Scientist: How does a nanobody hold a surface where acidic side chains and arginines lie among tryptophans and leucines? Charges need partners, while greasy groups need cover. That is the problem posed by immunity protein 8 of a polymorphic toxin system from Burkholderiaceae.

The target sequence is: MKAEIKSLHSLQLEDRLINYQPDDVSNFGTWIRAHIGPQGEAGSEAFDIEVCTPDWLKSQCAIEGPMWGRHMLIVEAYDYEAIKAVIERYVATCHGDDWAVIAAKLSRMGAWEFEDYQGR

The starting nanobody is: EVQLVESGGGLVEAGGSLRLSCVASGLTFLLQAMAWFRQVPGQEREFVSHIWRSGVEIYYADSVKGRFTISRDNAKNAMYLQMNELKPDDTAVYYCAASRRPLPYAMWRRANLFWGQGTQVTVSS

Backbone model:
């Protein structure tokens, strides 16, 4: 079983990521929602990635103090196609016998909507 | 520095309603997201709902969806939780939390947050 990106969204716009543009491509931080599911099947689960730049992180650390770097994709500048390609490349390495195995691997990249969820 | 003060808790019969308030003071322009949590003694704090400052994202835990409504008034630096159709299982201390950054719901448990002191909600059968 392999994973496939079904769509990418901007949490700030509540729309497709392709429509998002930061005010400053070299100084931004924003959450992206990746809908990822089994290749060739309907359905997906959400994995959230904070895409940001070093200058933005420096500013955030100055305000908040130390920050854990979980689920971050650090880039020099905002470029939709470059960001999409990096996410696609990682997702392509996530394979396993069932979805639970794949979702656990994907949760290393993005904050999984069912992370730490107990029971259904 | 930011301070959060909850109010509006109390005792109510099952099926009833309460409205919680959280008022922020201090450097409130730093707050980009606010949330409600609740805690039953001996359990971890449970995420209830969040609202971003921009109004772009609102989220509810499955256990409260359709019964609770979160809102905010940025002019008053306040957040509200309207709780309808209350159940005994909703009995808890309700906490206001706030973040300098917009957060997806999965990240609230792991973020550096400002916290209120809590307000008790008790739902009798």
């Amino acid at each position: 079983m392999k994973a496939e990106i079904k769509s990418l969204h901007s949490l700030q716009l509540e729309d497709r990521l392709i429509n998002y543009q930061p005010d400053d491509v070299s100084n931004f931080g924003t959450w992206i929602r990746a809908h990822i599911g089994p290749q060739g099947e309907a359905g997906s689960e959400a994995f959230d990635i904070e895409v940001c730049t070093p200058d933005w992180l420096k500013s955030q650390c100055a305000i908040e103090g130390p920050m854990w770097g979980r689920h971050m994709l650090i880039v020099e500048a905002y470029d939709y196609e470059a960001i999409k390609a990096v996410i696609e490349r990682y997702v392509a390495t996530c394979h396993g016998d069932d979805w639970a195995v794949i979702a656990a691997k994907l949760s290393r990249m993005g904050a999984w909507e069912f992370e730490d969820y107990q029971g259904r | 520095e930011v301070q959060l003060v909850e109010s509006g808790g109390g005792l109510v019969e099952a099926g009833g309603s309460l409205r919680l308030s959280c008022v922020a003071s201090g450097l409130t322009f730093l707050l980009q997201a606010m949330a409600w949590f609740r805690q039953v003694p001996g359990q971890e704090r449970e995420f209830v709902s969040h609202i971003w400052r921009s109004g772009v994202e609102i989220y509810y835990a499955d256990s409260v969806k359709g019964r609770f409504t979160i809102s905010r008034d940025n002019a008053k630096n306040a957040m509200y939780l309207q709780m309808n159709e209350l159940k005994p299982d909703d009995t808890a201390v309700y906490y206001c939390a706030a973040s300098r950054r917009p957060l997806p719901y999965a990240m609230w448990r792991r973020a550096n947050l400002f916290w209120g002191q809590g307000t008790q909600v008790t739902v009798s059968s």

Colleague: Every structure and outcome here is a prediction, with no binding measurements behind it. Numbering runs sequentially along each chain, without an antibody scheme. Mutations are always in the binder, and each mutant is compared with the working design, the best so far.

Scientist: Take L103Y with P104Y, in CDR3. L103 has no steady contact, while P104 rests against target W31 and D48.

Colleague: The modelled interaction gets much weaker, with no reliable placement of the binder. Two tyrosines may crowd the site, or the loop may need proline's rigidity.

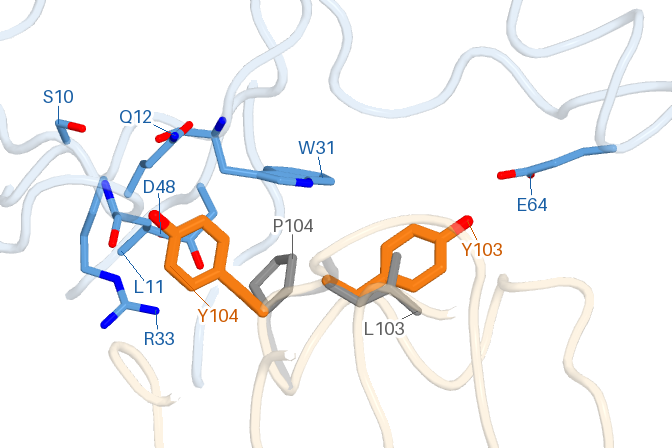
L103Y and P104Y overlaid on the earlier pose near target W31 and D48, with old side chains gray, new ones orange and target residues blue. Here and below, any dashes link polar atoms that lie close in one sampled model; only those that persist from model to model count as bonds in the text.

Scientist: What about R100F and P102A? In CDR3, R100 lies against target E64, and the P102 backbone hydrogen-bonds to target W31.

Colleague: This mutant is predicted to bind more tightly and becomes the working design. F100 packs against target I63 and E64, with a backbone hydrogen bond to Q60, and A102 keeps the W31 bond. Binder L30 also reaches target I63, although binder E57 loses its salt bridge to target R33. Covering that helix with nonpolar groups plausibly helps, but neither mutation is isolated.

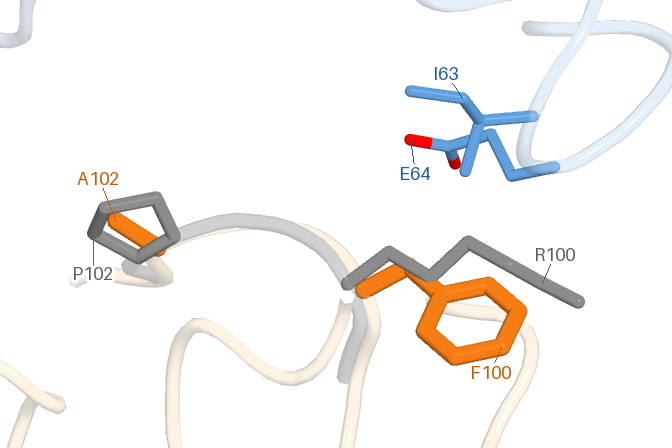
R100F and P102A with target I63 and E64.

Scientist: And P104D with M107S? Both original CDR3 residues touch target W31, with P104 also meeting D48 and M107 meeting A111.

Colleague: They are expected to reduce affinity sharply, and no dependable pose emerges. Small polar groups probably cover the tryptophan poorly, and aspartate could repel target D48.

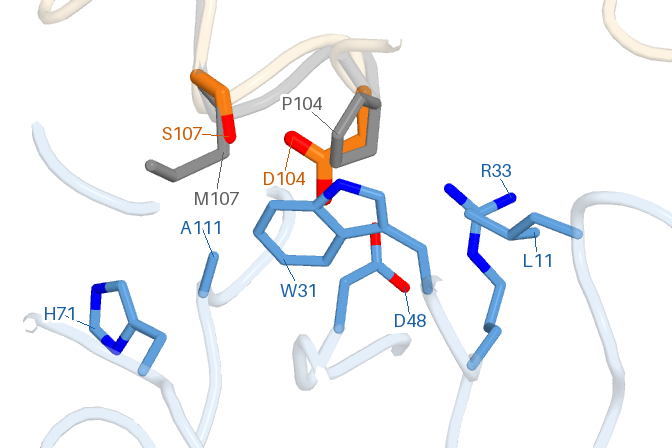
P104D and M107S overlaid on the earlier pose near target W31, D48 and A111.

Scientist: Consider E57N and R101K. E57, in CDR2, sits near the like charge of target E14. R101, in CDR3, forms a salt bridge with target E50 and leans on E64 and M67.

Colleague: The pair comes out far behind in the prediction, its binding position uncertain. Lysine keeps the charge but lacks arginine's flat, hydrogen-bonding head, which may matter here. E57N could also contribute.

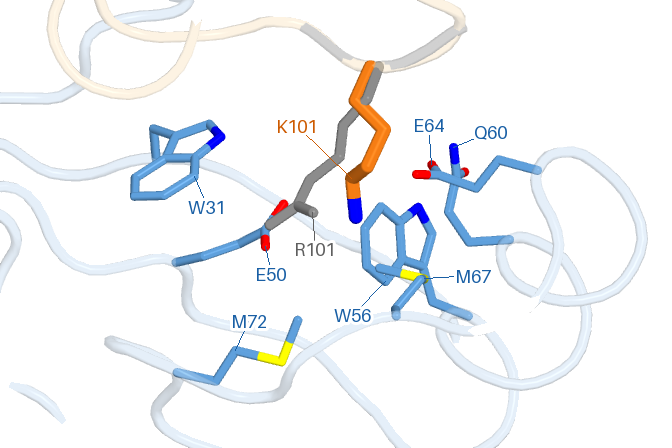
R101K overlaid on the earlier pose near target E50, E64 and M67.

Scientist: How about F29S in CDR1 and Y59R in CDR2? Neither original residue touches the target consistently.

Colleague: The mutant is predicted to bind more weakly. S29 makes no steady contact, and R59 only grazes target E113. Binder R101 gains contact with target Q60, but binder L30 loses target I63. CDR1 may settle differently, though the contacts give no clear cause.

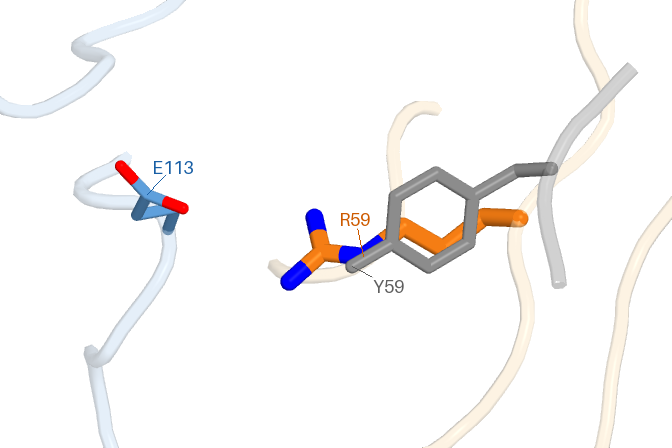
Y59R with target E113.

Scientist: Suppose we combine V56F, R101W and P104T. V56, in CDR2, touches target E14, R101 pairs with target E50, and P104 covers target W31 and D48.

Colleague: That is predicted to destabilize the complex severely, leaving no trustworthy pose. Tryptophan cannot replace the salt bridge, a likely cost, but the other mutations may share responsibility.

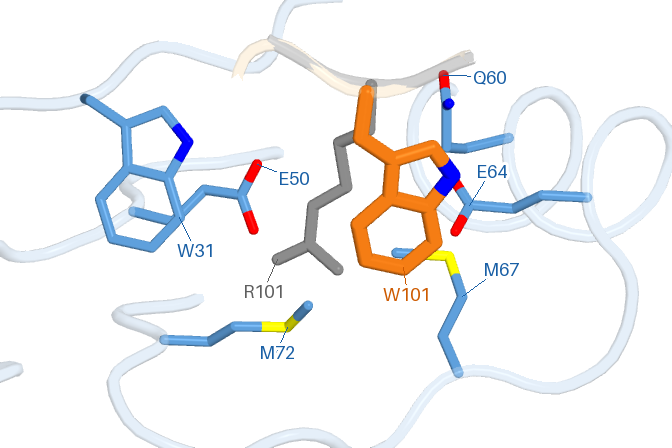
R101W overlaid on the earlier pose near target E50, E64 and M67.

Scientist: What do A102R and A106I do in CDR3? The A102 backbone bonds to target W31, and A106 brushes target A111, W112 and E113.

Colleague: The modelled interaction gets far weaker, and the binder has no convincing position. Both side chains grow, so the loop may simply lack room.

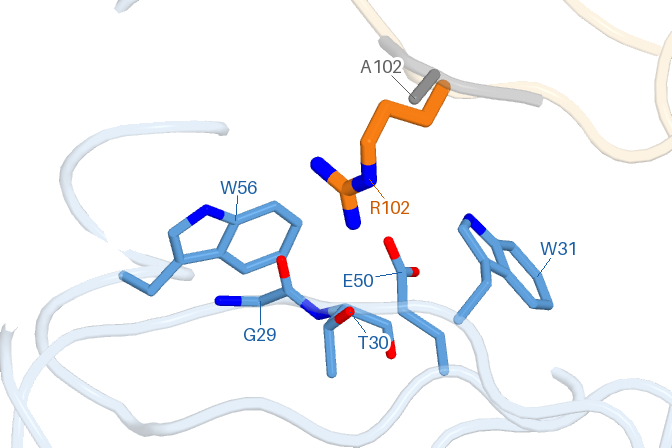
A102R overlaid on the earlier pose near target W31 and E50.

Scientist: Now Y59R with R110F and A111G. Binder Y59 and A111 have no steady contacts. R110, in CDR3, forms salt bridges with target E115 and D116 while lying close to target R70.

Colleague: These are expected to enhance affinity greatly, and all three enter the working design. F110 packs against target W68 and R70, R59 hydrogen-bonds to the target E113 backbone, and G111 has no steady contact. Binder E57 regains target R33 and binder D62 engages target Y117, while binder M107 loses target A111. Replacing charge repulsion with aromatic packing may outweigh the lost salt bridges. Credit remains shared, and Y59R also appears in the F29S mutant that falls behind, so its value is uncertain.

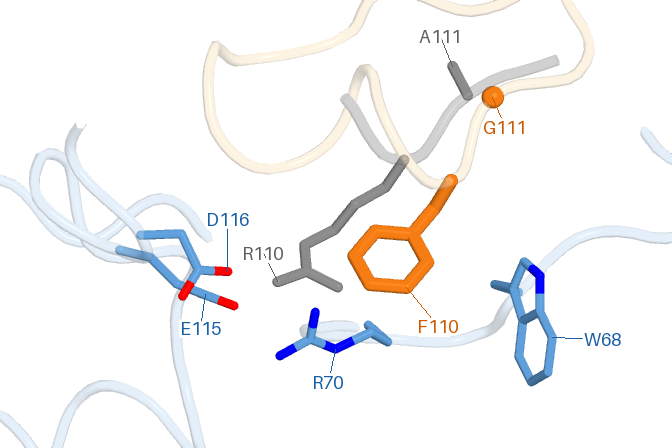
R110F and A111G with target W68, R70, E115 and D116.

Scientist: What follows from L30V and V56K? L30, in CDR1, now only skims target I63, and V56 rests on target E14.

Colleague: This pair comes out ahead in the prediction and joins the working design. V30 has no steady contact, but K56 lies along target L11 and hydrogen-bonds to the L13 backbone. Binder F29 now meets target I63, binder W52 meets target Q12, and binder S54 bonds to the target L11 backbone. Lysine's greasy stem and polar tip may suit that loop, though L30V could contribute.

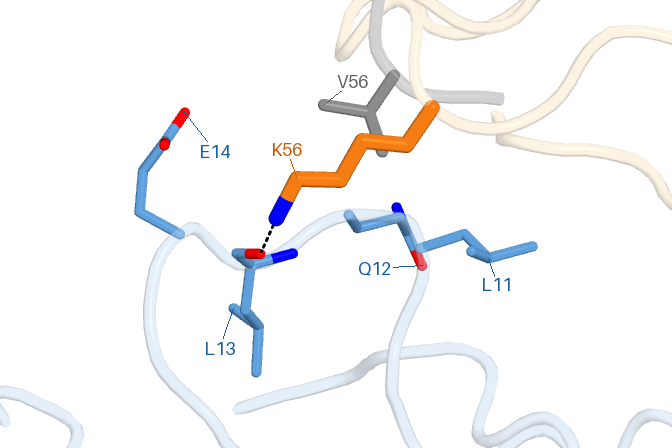
V56K with target L11, Q12, L13 and E14.

Scientist: Take Q32N with P104L. Q32, in CDR1, makes slight contact with target Q12, while P104 fits against target W31, D48 and A111.

Colleague: Binding is predicted to be much weaker, without a reliable pose. Leucine is nonpolar too, so proline's shape or backbone constraint may be what counts, although Q32N clouds that inference.

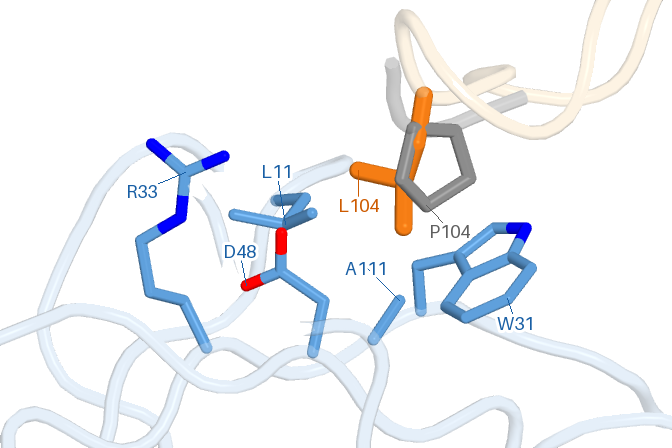
P104L with target W31, D48 and A111.

Scientist: And P104F, Y105K and F110L, all in CDR3? P104 covers target W31, Y105 lightly touches target E113, E115 and Y117, and F110 lies on target W68 and R70.

Colleague: Expected affinity is greatly reduced, and the docking is uncertain. Losing the proline and two aromatic rings may disrupt both loop shape and packing, despite offering lysine to nearby acids.

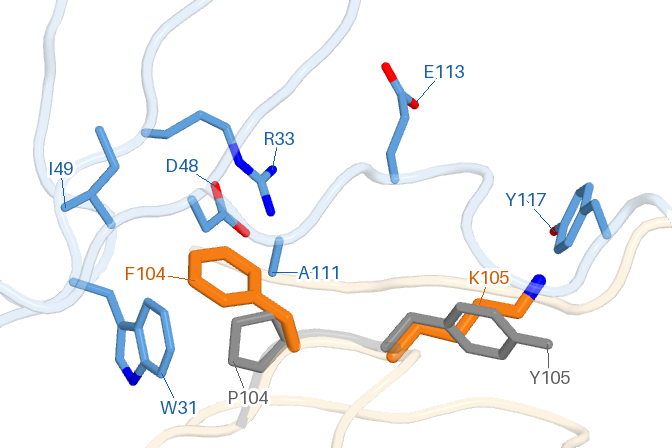
P104F and Y105K overlaid on the earlier pose near target W31, D48, E113 and Y117.

Scientist: What about F29P, S54N and F100L? F29 and F100 both touch target I63, and the F100 backbone bonds to target Q60. S54, in CDR2, bonds to the target L11 backbone and touches Q12.

Colleague: Predicted binding is about unchanged, so the working design stays. P29 loses contact, N54 keeps the L11 bond, and L100 keeps the Q60 bond while packing on target E64. Binder K56 loses its contacts, and binder A102 leaves target Q12. These positions seem fairly tolerant, unless opposing effects cancel.

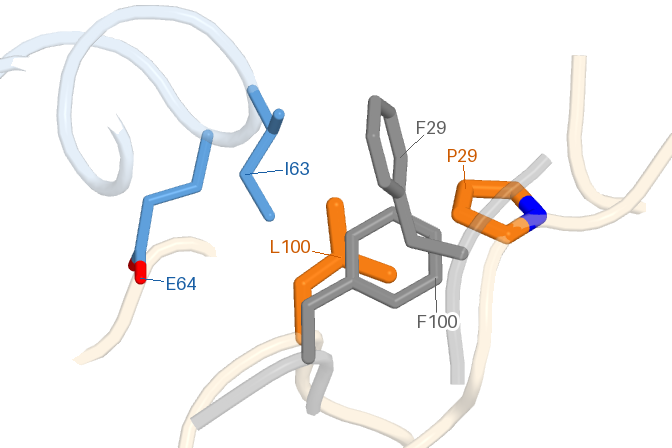
F100L and F29P with target I63 and E64.

Scientist: Consider R59K with Y105N. R59 hydrogen-bonds to the target E113 backbone, and Y105 brushes target E113, E115 and Y117.

Colleague: The mutant falls far behind in the prediction, with no settled pose. Lysine may not reproduce arginine's bond, or Y105 may support the loop more than its light contacts suggest.

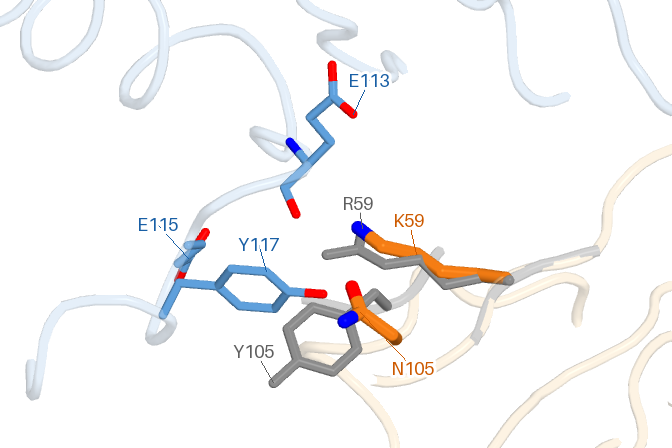
Y105N and R59K overlaid on the earlier pose near target E113, E115 and Y117.

Scientist: How do E57W and M107N fare? E57 touches target L11 and pairs with R33, while M107 lies against target W31 and R70.

Colleague: Together they are predicted to destabilize the complex substantially. W57 keeps the L11 contact without the salt bridge, and N107 hydrogen-bonds to target R70 and H71 but leaves W31. Binder W52, S54 and K56 also lose contacts with target L11 or Q12. The new bonds apparently cannot repay the lost packing and charge pairing.

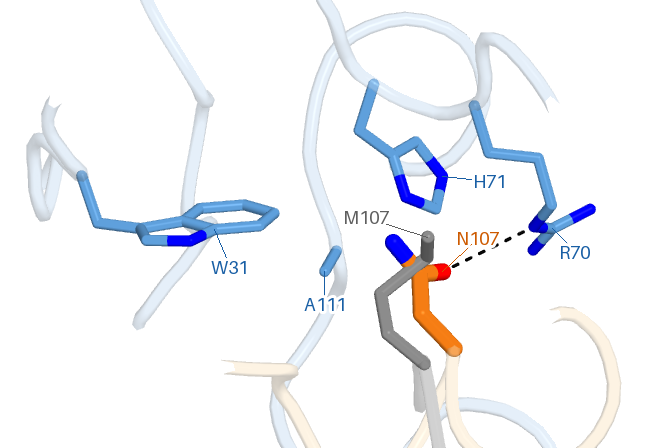
M107N with target W31, R70 and H71.

Scientist: And Y105W with N112D? Y105 skims target E113, E115 and Y117, and N112, in CDR3, hydrogen-bonds to the backbone of target E64 and P66.

Colleague: The modelled interaction gets considerably weaker, and no pose is convincing. Aspartate lacks asparagine's donor group and would bring negative charge toward backbone carbonyls. The larger tryptophan might also fit badly.

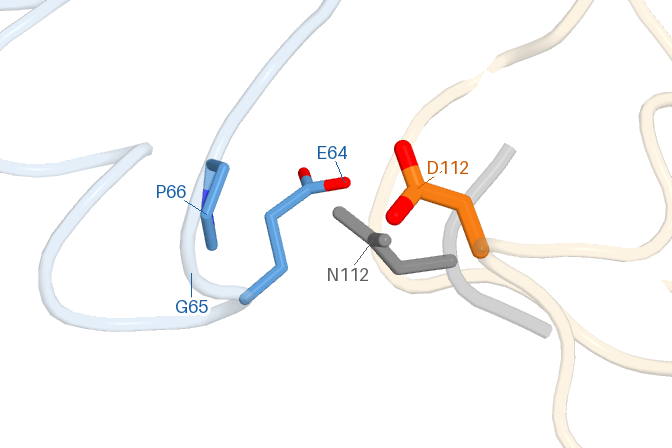
N112D overlaid on the earlier pose near target E64, G65 and P66.

Scientist: Suppose we make R59I and R101L. R59 bonds to the target E113 backbone, and R101 pairs with target E50 beside E64 and M67.

Colleague: That is expected to reduce affinity steeply, leaving the binder's placement unresolved. Neither new side chain can hydrogen-bond, and leucine would probably leave target E50 without a partner.

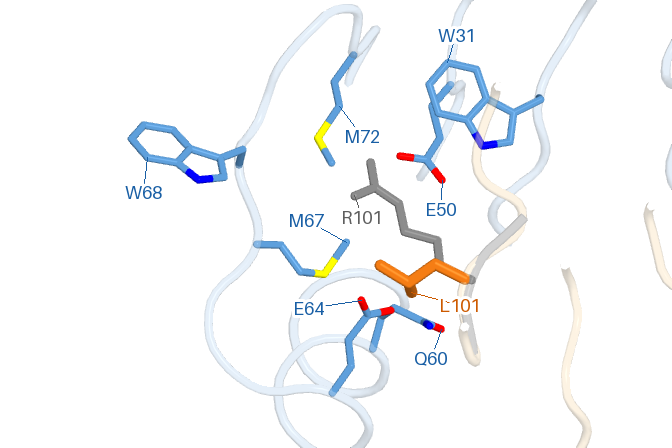
R101L overlaid on the earlier pose near target E50, E64 and M67.

Scientist: What about S54P with R101K? S54 contacts target L11 and Q12, and R101 engages target E50, E64 and M67.

Colleague: This mutant is predicted to bind far more weakly, and its pose shifts. K101 keeps the E50 salt bridge and M67 contact but loses E64. P54 has no steady contact, and binder W52 and K56 lose contacts with the target's L11 to L13 stretch. Proline may distort CDR2, and both R101K mutants hint that charge alone is insufficient.

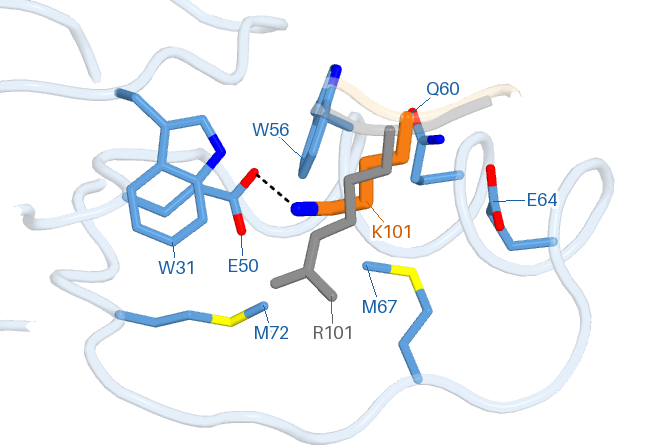
R101K with target E50, E64 and M67.

Scientist: Which design is best overall?

Colleague: The one carrying L30V, V56K, Y59R, R100F, P102A, R110F and A111G. It comes out far ahead of the start in the prediction, with a confidently modelled interface.

Its sequence is: EVQLVESGGGLVEAGGSLRLSCVASGLTFVLQAMAWFRQVPGQEREFVSHIWRSGKEIRYADSVKGRFTISRDNAKNAMYLQMNELKPDDTAVYYCAASFRALPYAMWRFGNLFWGQGTQVTVSS

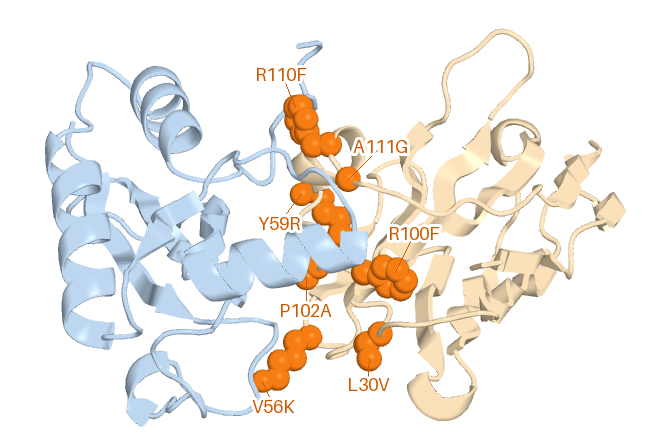
The whole final complex, with the target pale blue, the binder pale orange and side chains that differ from the start as orange spheres.

Scientist: So what does this target want?

Colleague: Mutations come in groups, so each preference is an inference. In CDR3, the predictions favor arginine at 101 for target E50, a small residue at 102, and proline at 104 with methionine at 107 over target W31. They favor phenylalanine at 110 against target W68 and R70, phenylalanine or leucine at 100 on the nearby helix, tyrosine at 105, and asparagine at 112 for backbone bonding.

In CDR2, they favor serine or asparagine at 54 and lysine at 56 along the target L11 loop, glutamate at 57 for target R33, and, more tentatively, arginine at 59 for the target E113 backbone. They disfavor replacing binder R101 or P104, putting small polar groups at 107, adding bulk at 102 and 106 together, and placing like charges side by side across the interface.